The target was holo-[acyl-carrier-protein] synthase from Desulfovibrionales.

Target sequence: MIIGIGTDVVEMDRIASSIRRFGNRFLEKVLTRQERDHLPNHPTAYVAGRFAAKEACVKALGTGFSQGIWFQHIDVVSLDSGQPTIVLHGPALARSTSLDVHGIHISITHGRDIASAMVILEGK

Starting minibinder sequence: MSRLEYLRETFSSMQFQYRVLKRREAISEALARSIKAQLDYFAEMFEKGKMGDPAIQAKFFELNSLLVDNFTLYKLERQLLGGEDDEEEEEQ

All structures and outcomes described here were computed from models of the interface, not measured.

In the first step, the predicted effect of L80N on binding was unfavorable. Leu80, in the binder's third helix, had rested against target Phe22, Arg25, Phe26 and Lys29, with its backbone hydrogen-bonded to Arg25. The variant could not be placed reliably on the target. A short, polar asparagine was probably a poor match for aromatic rings and the aliphatic stems of basic residues. The starting design remained the parent, the best design so far.

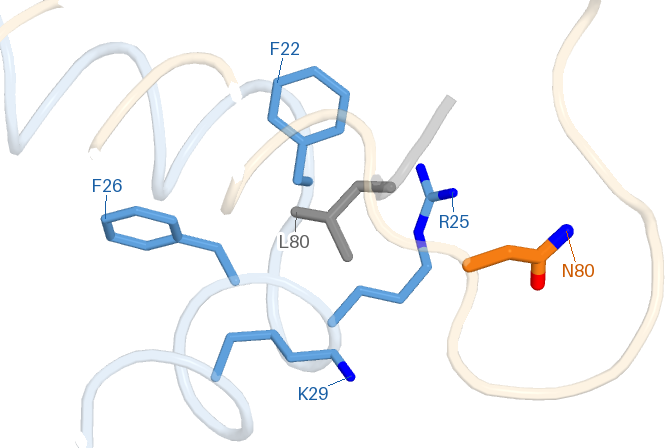
L80N beside target Phe22, Arg25, Phe26 and Lys29, with the old side chain gray, the new one orange and target residues blue. In every panel, a dashed line is a polar contact in that particular model; the text counts only contacts that most of the models share.

With S65R, the binder was predicted to hold the target less tightly. Ser65, also in helix 3, had formed hydrogen bonds with target Asp8 and Lys59. The variant had no dependable binding mode, perhaps because arginine brought both bulk and positive charge close to that lysine. Serine was kept.

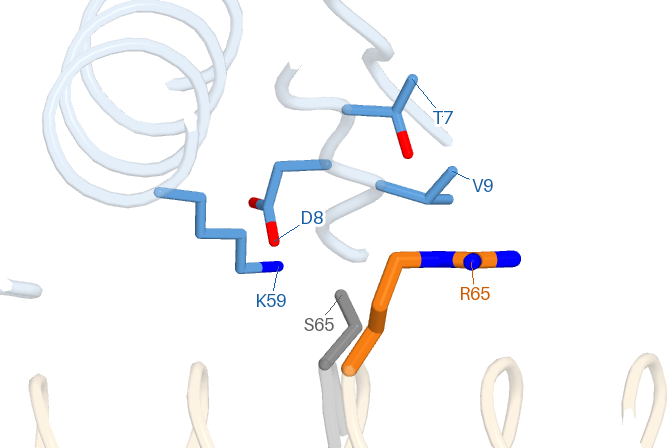
S65R with target Thr7, Asp8, Val9 and Lys59.

Engineering S65W into the binder made it a much looser partner in the prediction. No convincing complex emerged, and the mutation was dropped. Since both arginine and tryptophan fared worse than serine, the space beside target Asp8 and Lys59 seemed to suit a small side chain.

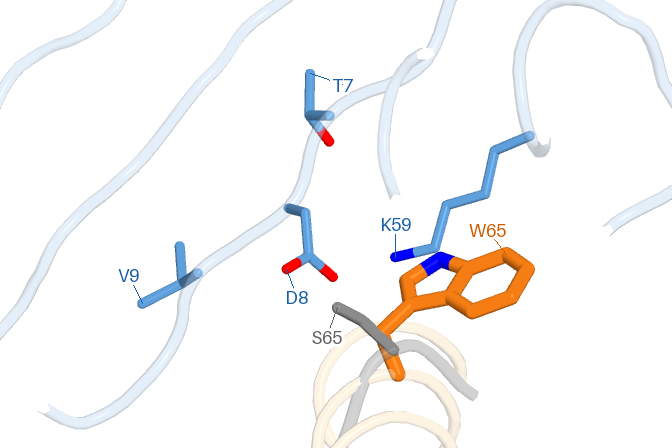
S65W with target Thr7, Asp8, Val9 and Lys59.

The computed effect of L76Q on binding was unfavorable. Leu76 of helix 3 had lain against target Lys29, Trp70 and Phe71, and the variant's position on the target was uncertain. Burying an amide in this largely aromatic patch would probably cost hydrogen bonds to water without replacing them. The parent was unchanged.

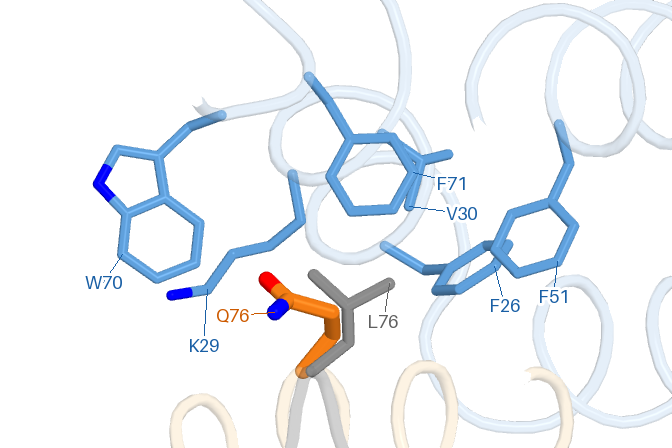
L76Q among target Phe26, Lys29, Val30, Phe51, Trp70 and Phe71.

With N70W+T72Y, the modelled binder appeared to bind far less tightly. In helix 3, Asn70 had only grazed target Arg14, whereas Thr72 had nestled among target Phe51, Glu55, Phe65 and Phe71 and hydrogen-bonded to Glu55. Tyrosine may have been too large for that site, but there was no reliable complex to inspect and neither mutation was tested alone. Both were discarded.

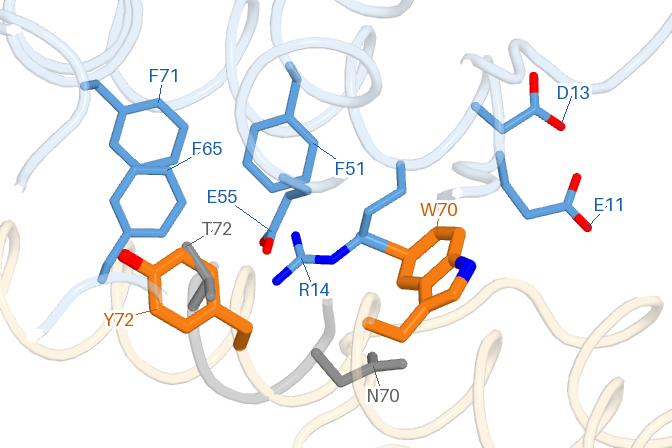
N70W+T72Y with target Arg14, Phe51, Glu55, Phe65 and Phe71.

Introducing D69H gave the target a much looser predicted partner. Asp69 of helix 3 had touched target Phe51 while lying near the like charges of target Asp8 and Glu55. Removing its charge might have been expected to help, yet the variant found no well-defined placement. The contacts did not explain this result, and aspartate stayed.

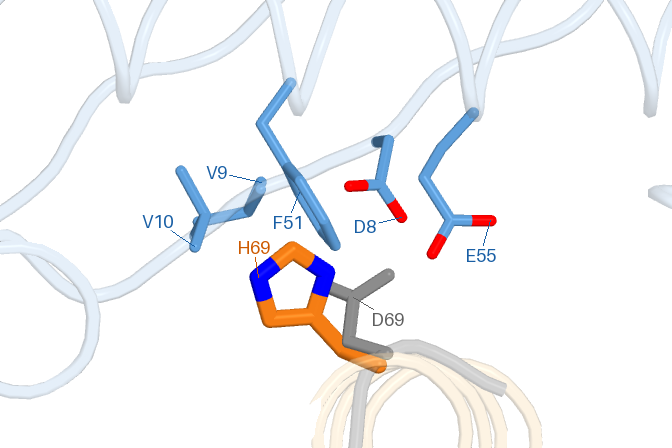
D69H near target Asp8, Phe51 and Glu55.

For D69P+L76R, the predicted effect on binding was strongly unfavorable, and no trustworthy complex was obtained. Proline, replacing the aspartate beside target Phe51, could have distorted helix 3, while arginine put a charge where leucine had met target Lys29, Trp70 and Phe71. Either could have caused the loss, and neither was retained.

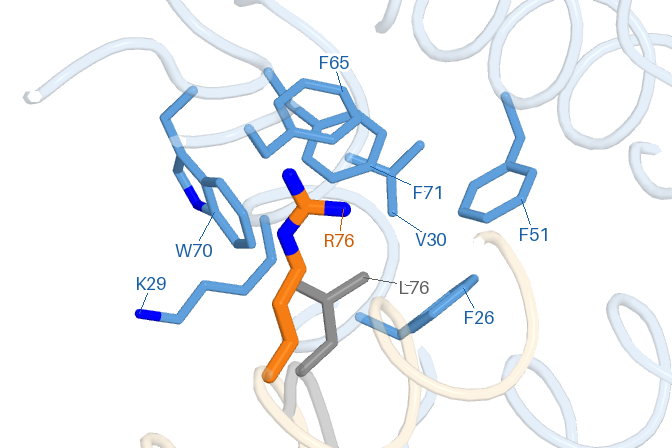
L76R laid onto the parent's pose, with target Phe26, Lys29, Phe51, Trp70 and Phe71.

With L80Q, the binder was computed to bind far less tightly, and its orientation on the target was unresolved. Glutamine, though longer than the asparagine tried earlier, also failed to stand in for leucine against target Phe22, Arg25, Phe26 and Lys29. The two results suggested that this patch called for a nonpolar side chain. Leu80 remained in the parent.

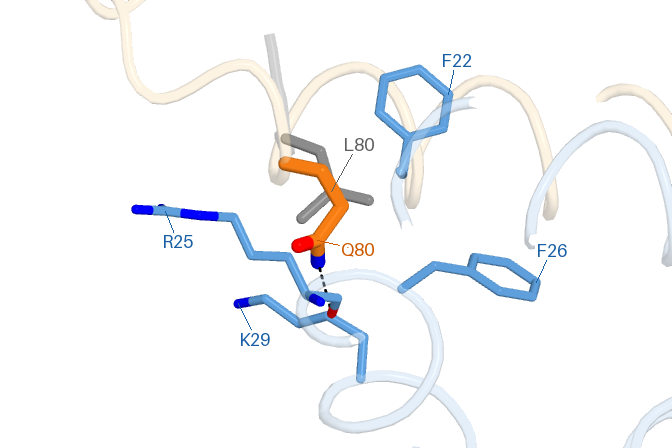
L80Q beside target Phe22, Arg25, Phe26 and Lys29.

Building in R33E+V68L made the binder a tighter predicted partner. Position 33, in helix 2, had no persistent target contact with either residue. In helix 3, Val68 had merely brushed target Glu55, whereas Leu68 reached target Val58, Lys59, Gly64 and Phe65.

The binder also shifted on the target. Its Met1 met target Leu99, and its Tyr6 settled against target Gly62 and hydrogen-bonded to the backbone of target Ala60. Meanwhile, binder Ser65 lost its bond to target Asp8, and binder Asp69 and Thr72 left target Phe51. The gain could not be assigned to either mutation alone, and the double mutant became the parent.

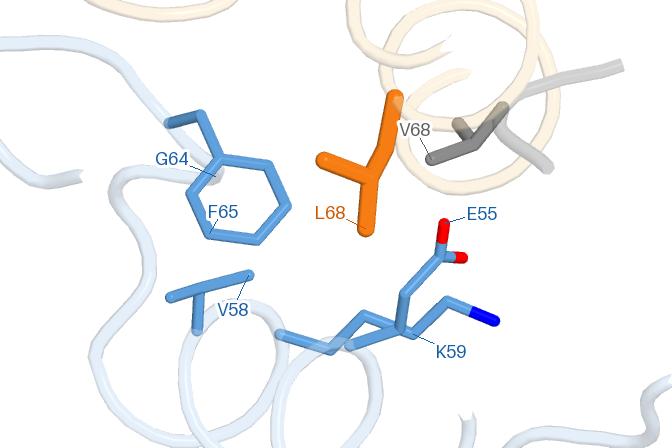
V68L with target Glu55, Val58, Lys59, Gly64 and Phe65.

The modelled effect of Q17D on binding was strongly unfavorable. Gln17, in helix 1, had hydrogen-bonded to the backbone of Thr63 in a target loop. The variant could not be positioned with confidence. Aspartate is shorter, charged and normally unable to donate a side-chain hydrogen bond, so it probably could not maintain that link. Glutamine was kept.

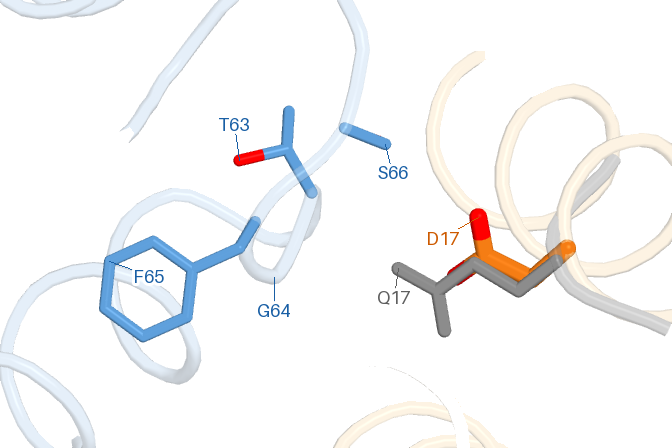
Q17D beside target Thr63, Gly64, Phe65 and Ser66.

With N64Q+K75R, the binder was predicted to bind more tightly. Both positions lay in helix 3. Asn64 had made no lasting contact, but Gln64 leaned on target Lys59 and hydrogen-bonded to its backbone. Arg75 preserved the lysine's contact with target Trp70 and added a hydrogen bond to the backbone of target Phe65.

Elsewhere, binder Thr72 gained packing against target Glu55, binder Ser13 lost a hydrogen bond to target Ser66, and binder Leu76 moved off target Phe71. The longer side chains plausibly helped by reaching the target's main chain, although their separate contributions were unknown. Both were carried forward in the new parent.

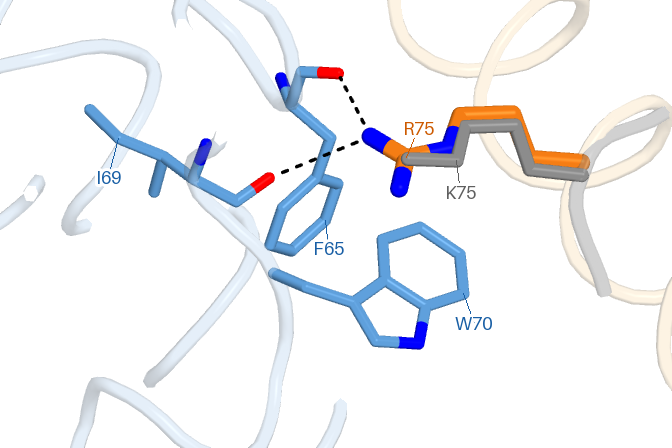
K75R with target Phe65, Ile69 and Trp70.

Placing L76E in this parent produced a much looser partner in the calculation, with no credible bound arrangement. Leu76 had by then been seated among target Phe26, Val30, Phe51 and Trp70. A carboxylate would be costly to bury there, consistent with the earlier result for glutamine. The mutation was set aside.

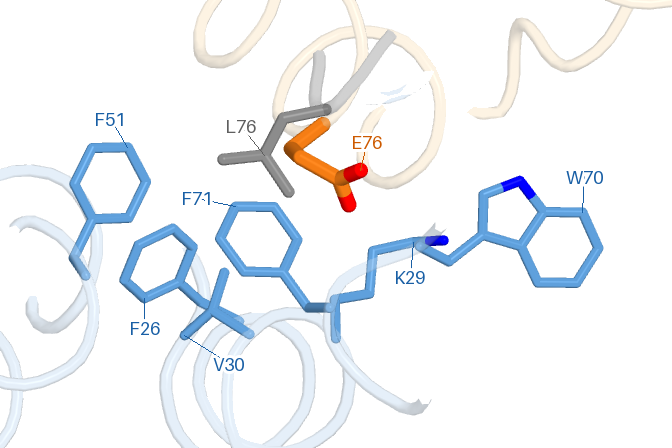
L76E among target Phe26, Lys29, Val30, Phe51, Trp70 and Phe71.

The predicted effect of Q64I+L81F on binding was strongly unfavorable. Ile64 lost both the packing and the backbone hydrogen bond that glutamine had made with target Lys59. Farther along helix 3, Phe81 contacted target Phe22 just as leucine had. Binder Ser13 left target Thr63, and binder Leu68 exchanged target Val58 for Thr63. New contacts, from binder Arg3 to the backbone of target Ile3 and from binder Tyr6 to target Leu99, did not compensate. Losing glutamine was a plausible cause, but the bulkier Phe81 could not be excluded. The parent stood.

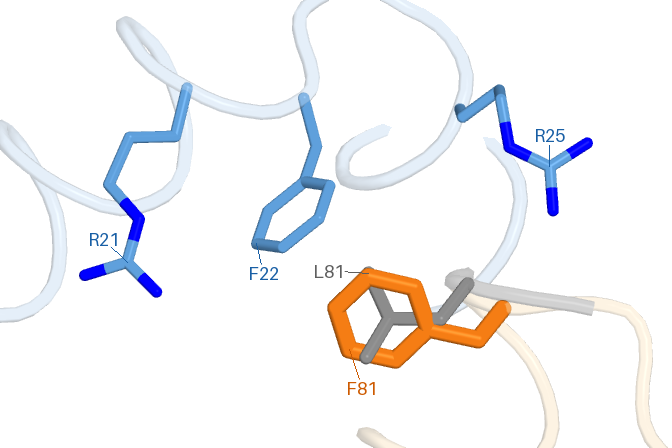
L81F beside target Arg21, Phe22 and Arg25.

With F71Y+R75N, the modelled binder appeared to bind less tightly. Binder Phe71, in helix 3, had packed against target Phe65, which tyrosine only skimmed. Asn75 still met target Trp70 but lacked arginine's hydrogen bond to the backbone of target Phe65. Binder Gln79 also lost its bond to target Trp70, while binder Arg3 gained one to the backbone of target Ile3. Both mutations thus reduced contact with the same target loop, a likely reason for the decline, and neither was kept.

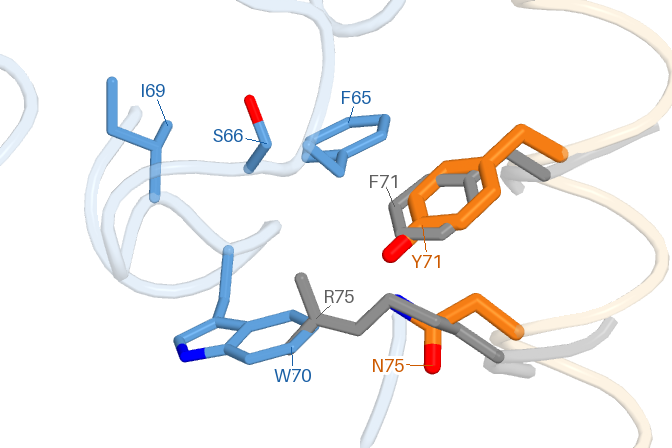
F71Y+R75N with target Phe65, Ser66, Ile69 and Trp70.

Engineering D69H+L80I into the parent gave a looser predicted partner. His69 removed the like-charge pairing with target Asp8 and Glu55 and hydrogen-bonded to target Arg14, and binder Ser13 regained its bond to target Ser66. Ile80 kept leucine's contacts with target Phe22, Arg25 and Phe26 but lost Lys29. These mixed changes did not clearly account for the outcome, though histidine alone had also been unfavorable in the starting design. The pair was dropped.

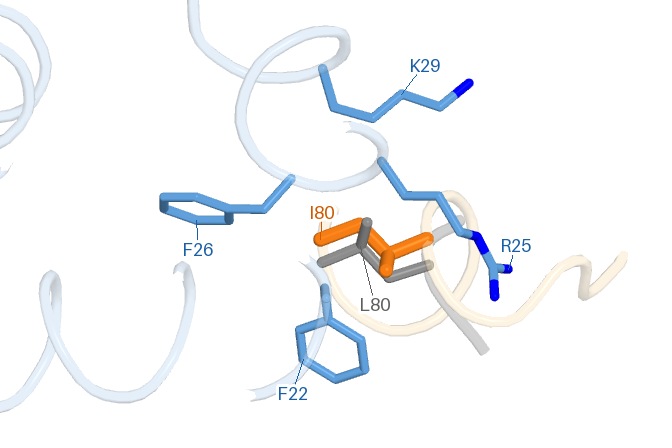
L80I beside target Phe22, Arg25, Phe26 and Lys29.

For F71M, the computed effect on binding was strongly unfavorable, and the variant had no reliable placement. Flexible methionine presumably could not reproduce the fit of the binder's flat phenyl ring against target Phe65. Tyrosine had also made poorer contact there, suggesting a preference for phenylalanine in particular. The parent was retained.

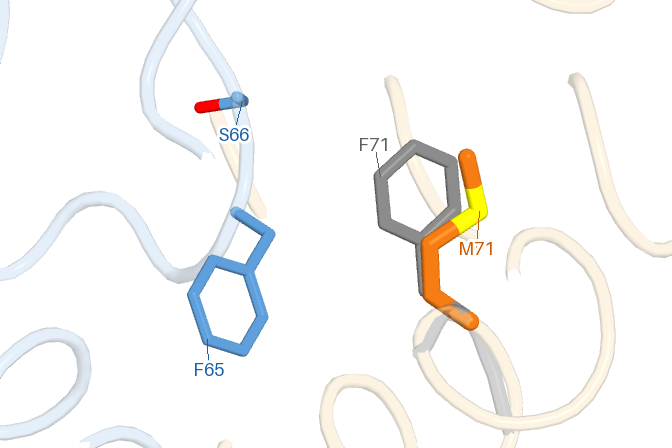
F71M with target Phe65 and Ser66.

With L68V, the binder was predicted to bind far more tightly. This step restored the starting residue. Leu68 had contacted target Glu55, Val58, Lys59 and Gly64, whereas valine touched only Lys59 and Gly64. However, binder Ser65 now packed against target Lys59, and binder Asp69 formed a salt bridge with the same lysine.

The smaller side chain may have allowed its neighbors to engage that residue. Valine was preferred in a background containing Glu33, Gln64 and Arg75, which cautioned against crediting leucine for the earlier gain from R33E+V68L. The variant became the parent.

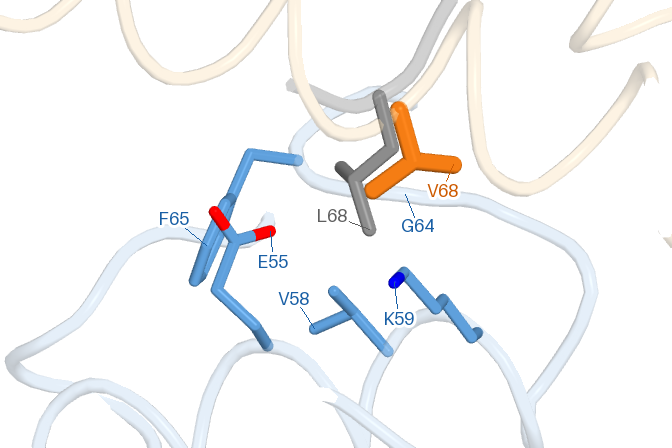
L68V with target Glu55, Val58, Lys59, Gly64 and Phe65.

Introducing L81V left the binder an essentially unchanged partner in the prediction. Valine rested on target Phe22 as leucine had, so a smaller aliphatic group seemed sufficient for this contact. The parent kept Leu81.

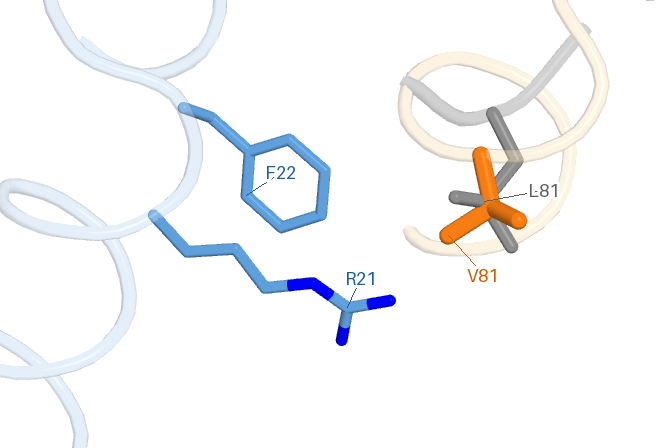
L81V beside target Arg21 and Phe22.

The predicted effect of Q79V on binding was roughly neutral. Gln79 of helix 3 had both packed against and hydrogen-bonded to target Trp70. Valine gave up those contacts for packing against target Lys29, while its backbone kept the hydrogen bond to target Arg25. Binder Phe71 also picked up target Ser66. Gains and losses may have offset each other, and the mutation was not adopted.

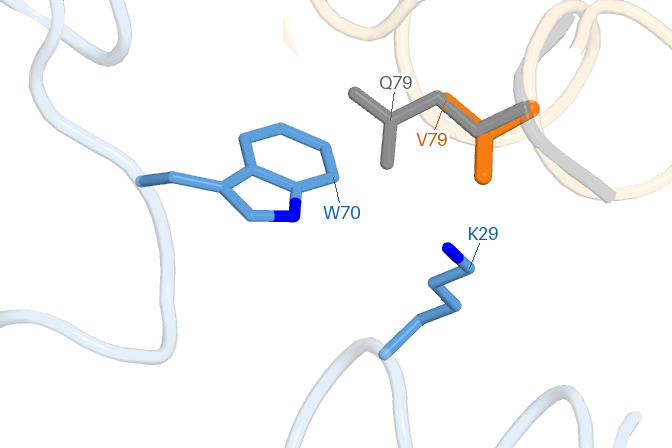
Q79V with target Lys29 and Trp70.

The best design overall was the parent established by L68V, which differed from the start by R33E+N64Q+K75R. Its interface was modelled with confidence, and its predicted binding was far better than that of the starting design.

Final sequence: MSRLEYLRETFSSMQFQYRVLKRREAISEALAESIKAQLDYFAEMFEKGKMGDPAIQAKFFELQSLLVDNFTLYRLERQLLGGEDDEEEEEQ

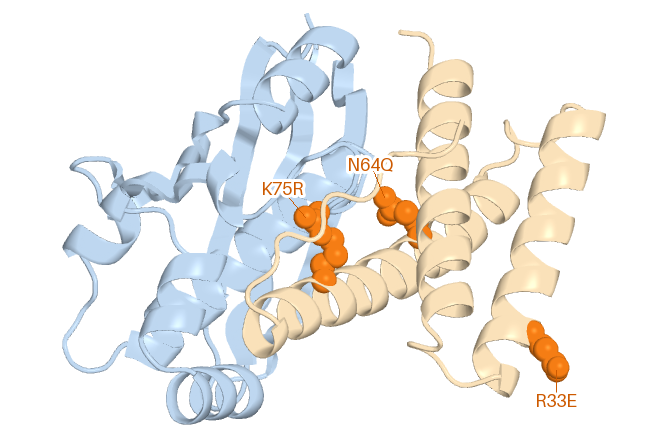
The whole final complex, with the target pale blue, the binder pale orange and the side chains changed by R33E+N64Q+K75R as orange spheres.

Overall, the predictions favored a binder whose third helix presented nonpolar side chains to the target's aromatic patches. These were Leu76 against target Phe26, Val30, Phe51 and Trp70, Leu80 against target Phe22 and Phe26, and binder Phe71 against target Phe65. Compact residues suited the region around target Glu55 and Lys59, where the binder placed Ser65, Val68 and Thr72. Binder Asp69 paired with target Lys59 and was preferred to histidine despite the acidic residues nearby.

The predictions also favored long polar side chains that reached the target's backbone. Binder Gln17 bonded to target Thr63, and the jointly introduced Gln64 and Arg75 bonded to target Lys59 and Phe65, respectively. Helix 1 added untested contacts, including Tyr6 with target Ala60 and a salt bridge from Glu9 to target Arg95. Binder positions 79 and 81 each tolerated valine, and the role of Glu33 remained unexplained.

The binder changes to avoid, according to the models, were polar or charged residues at 76, amides at 80, bulky residues at 65, aspartate at 17, methionine at 71 and, in the final background, leucine at 68. Paired mutations gave less direct evidence against enlarging Thr72, placing proline at 69, and shortening Gln64 or Arg75.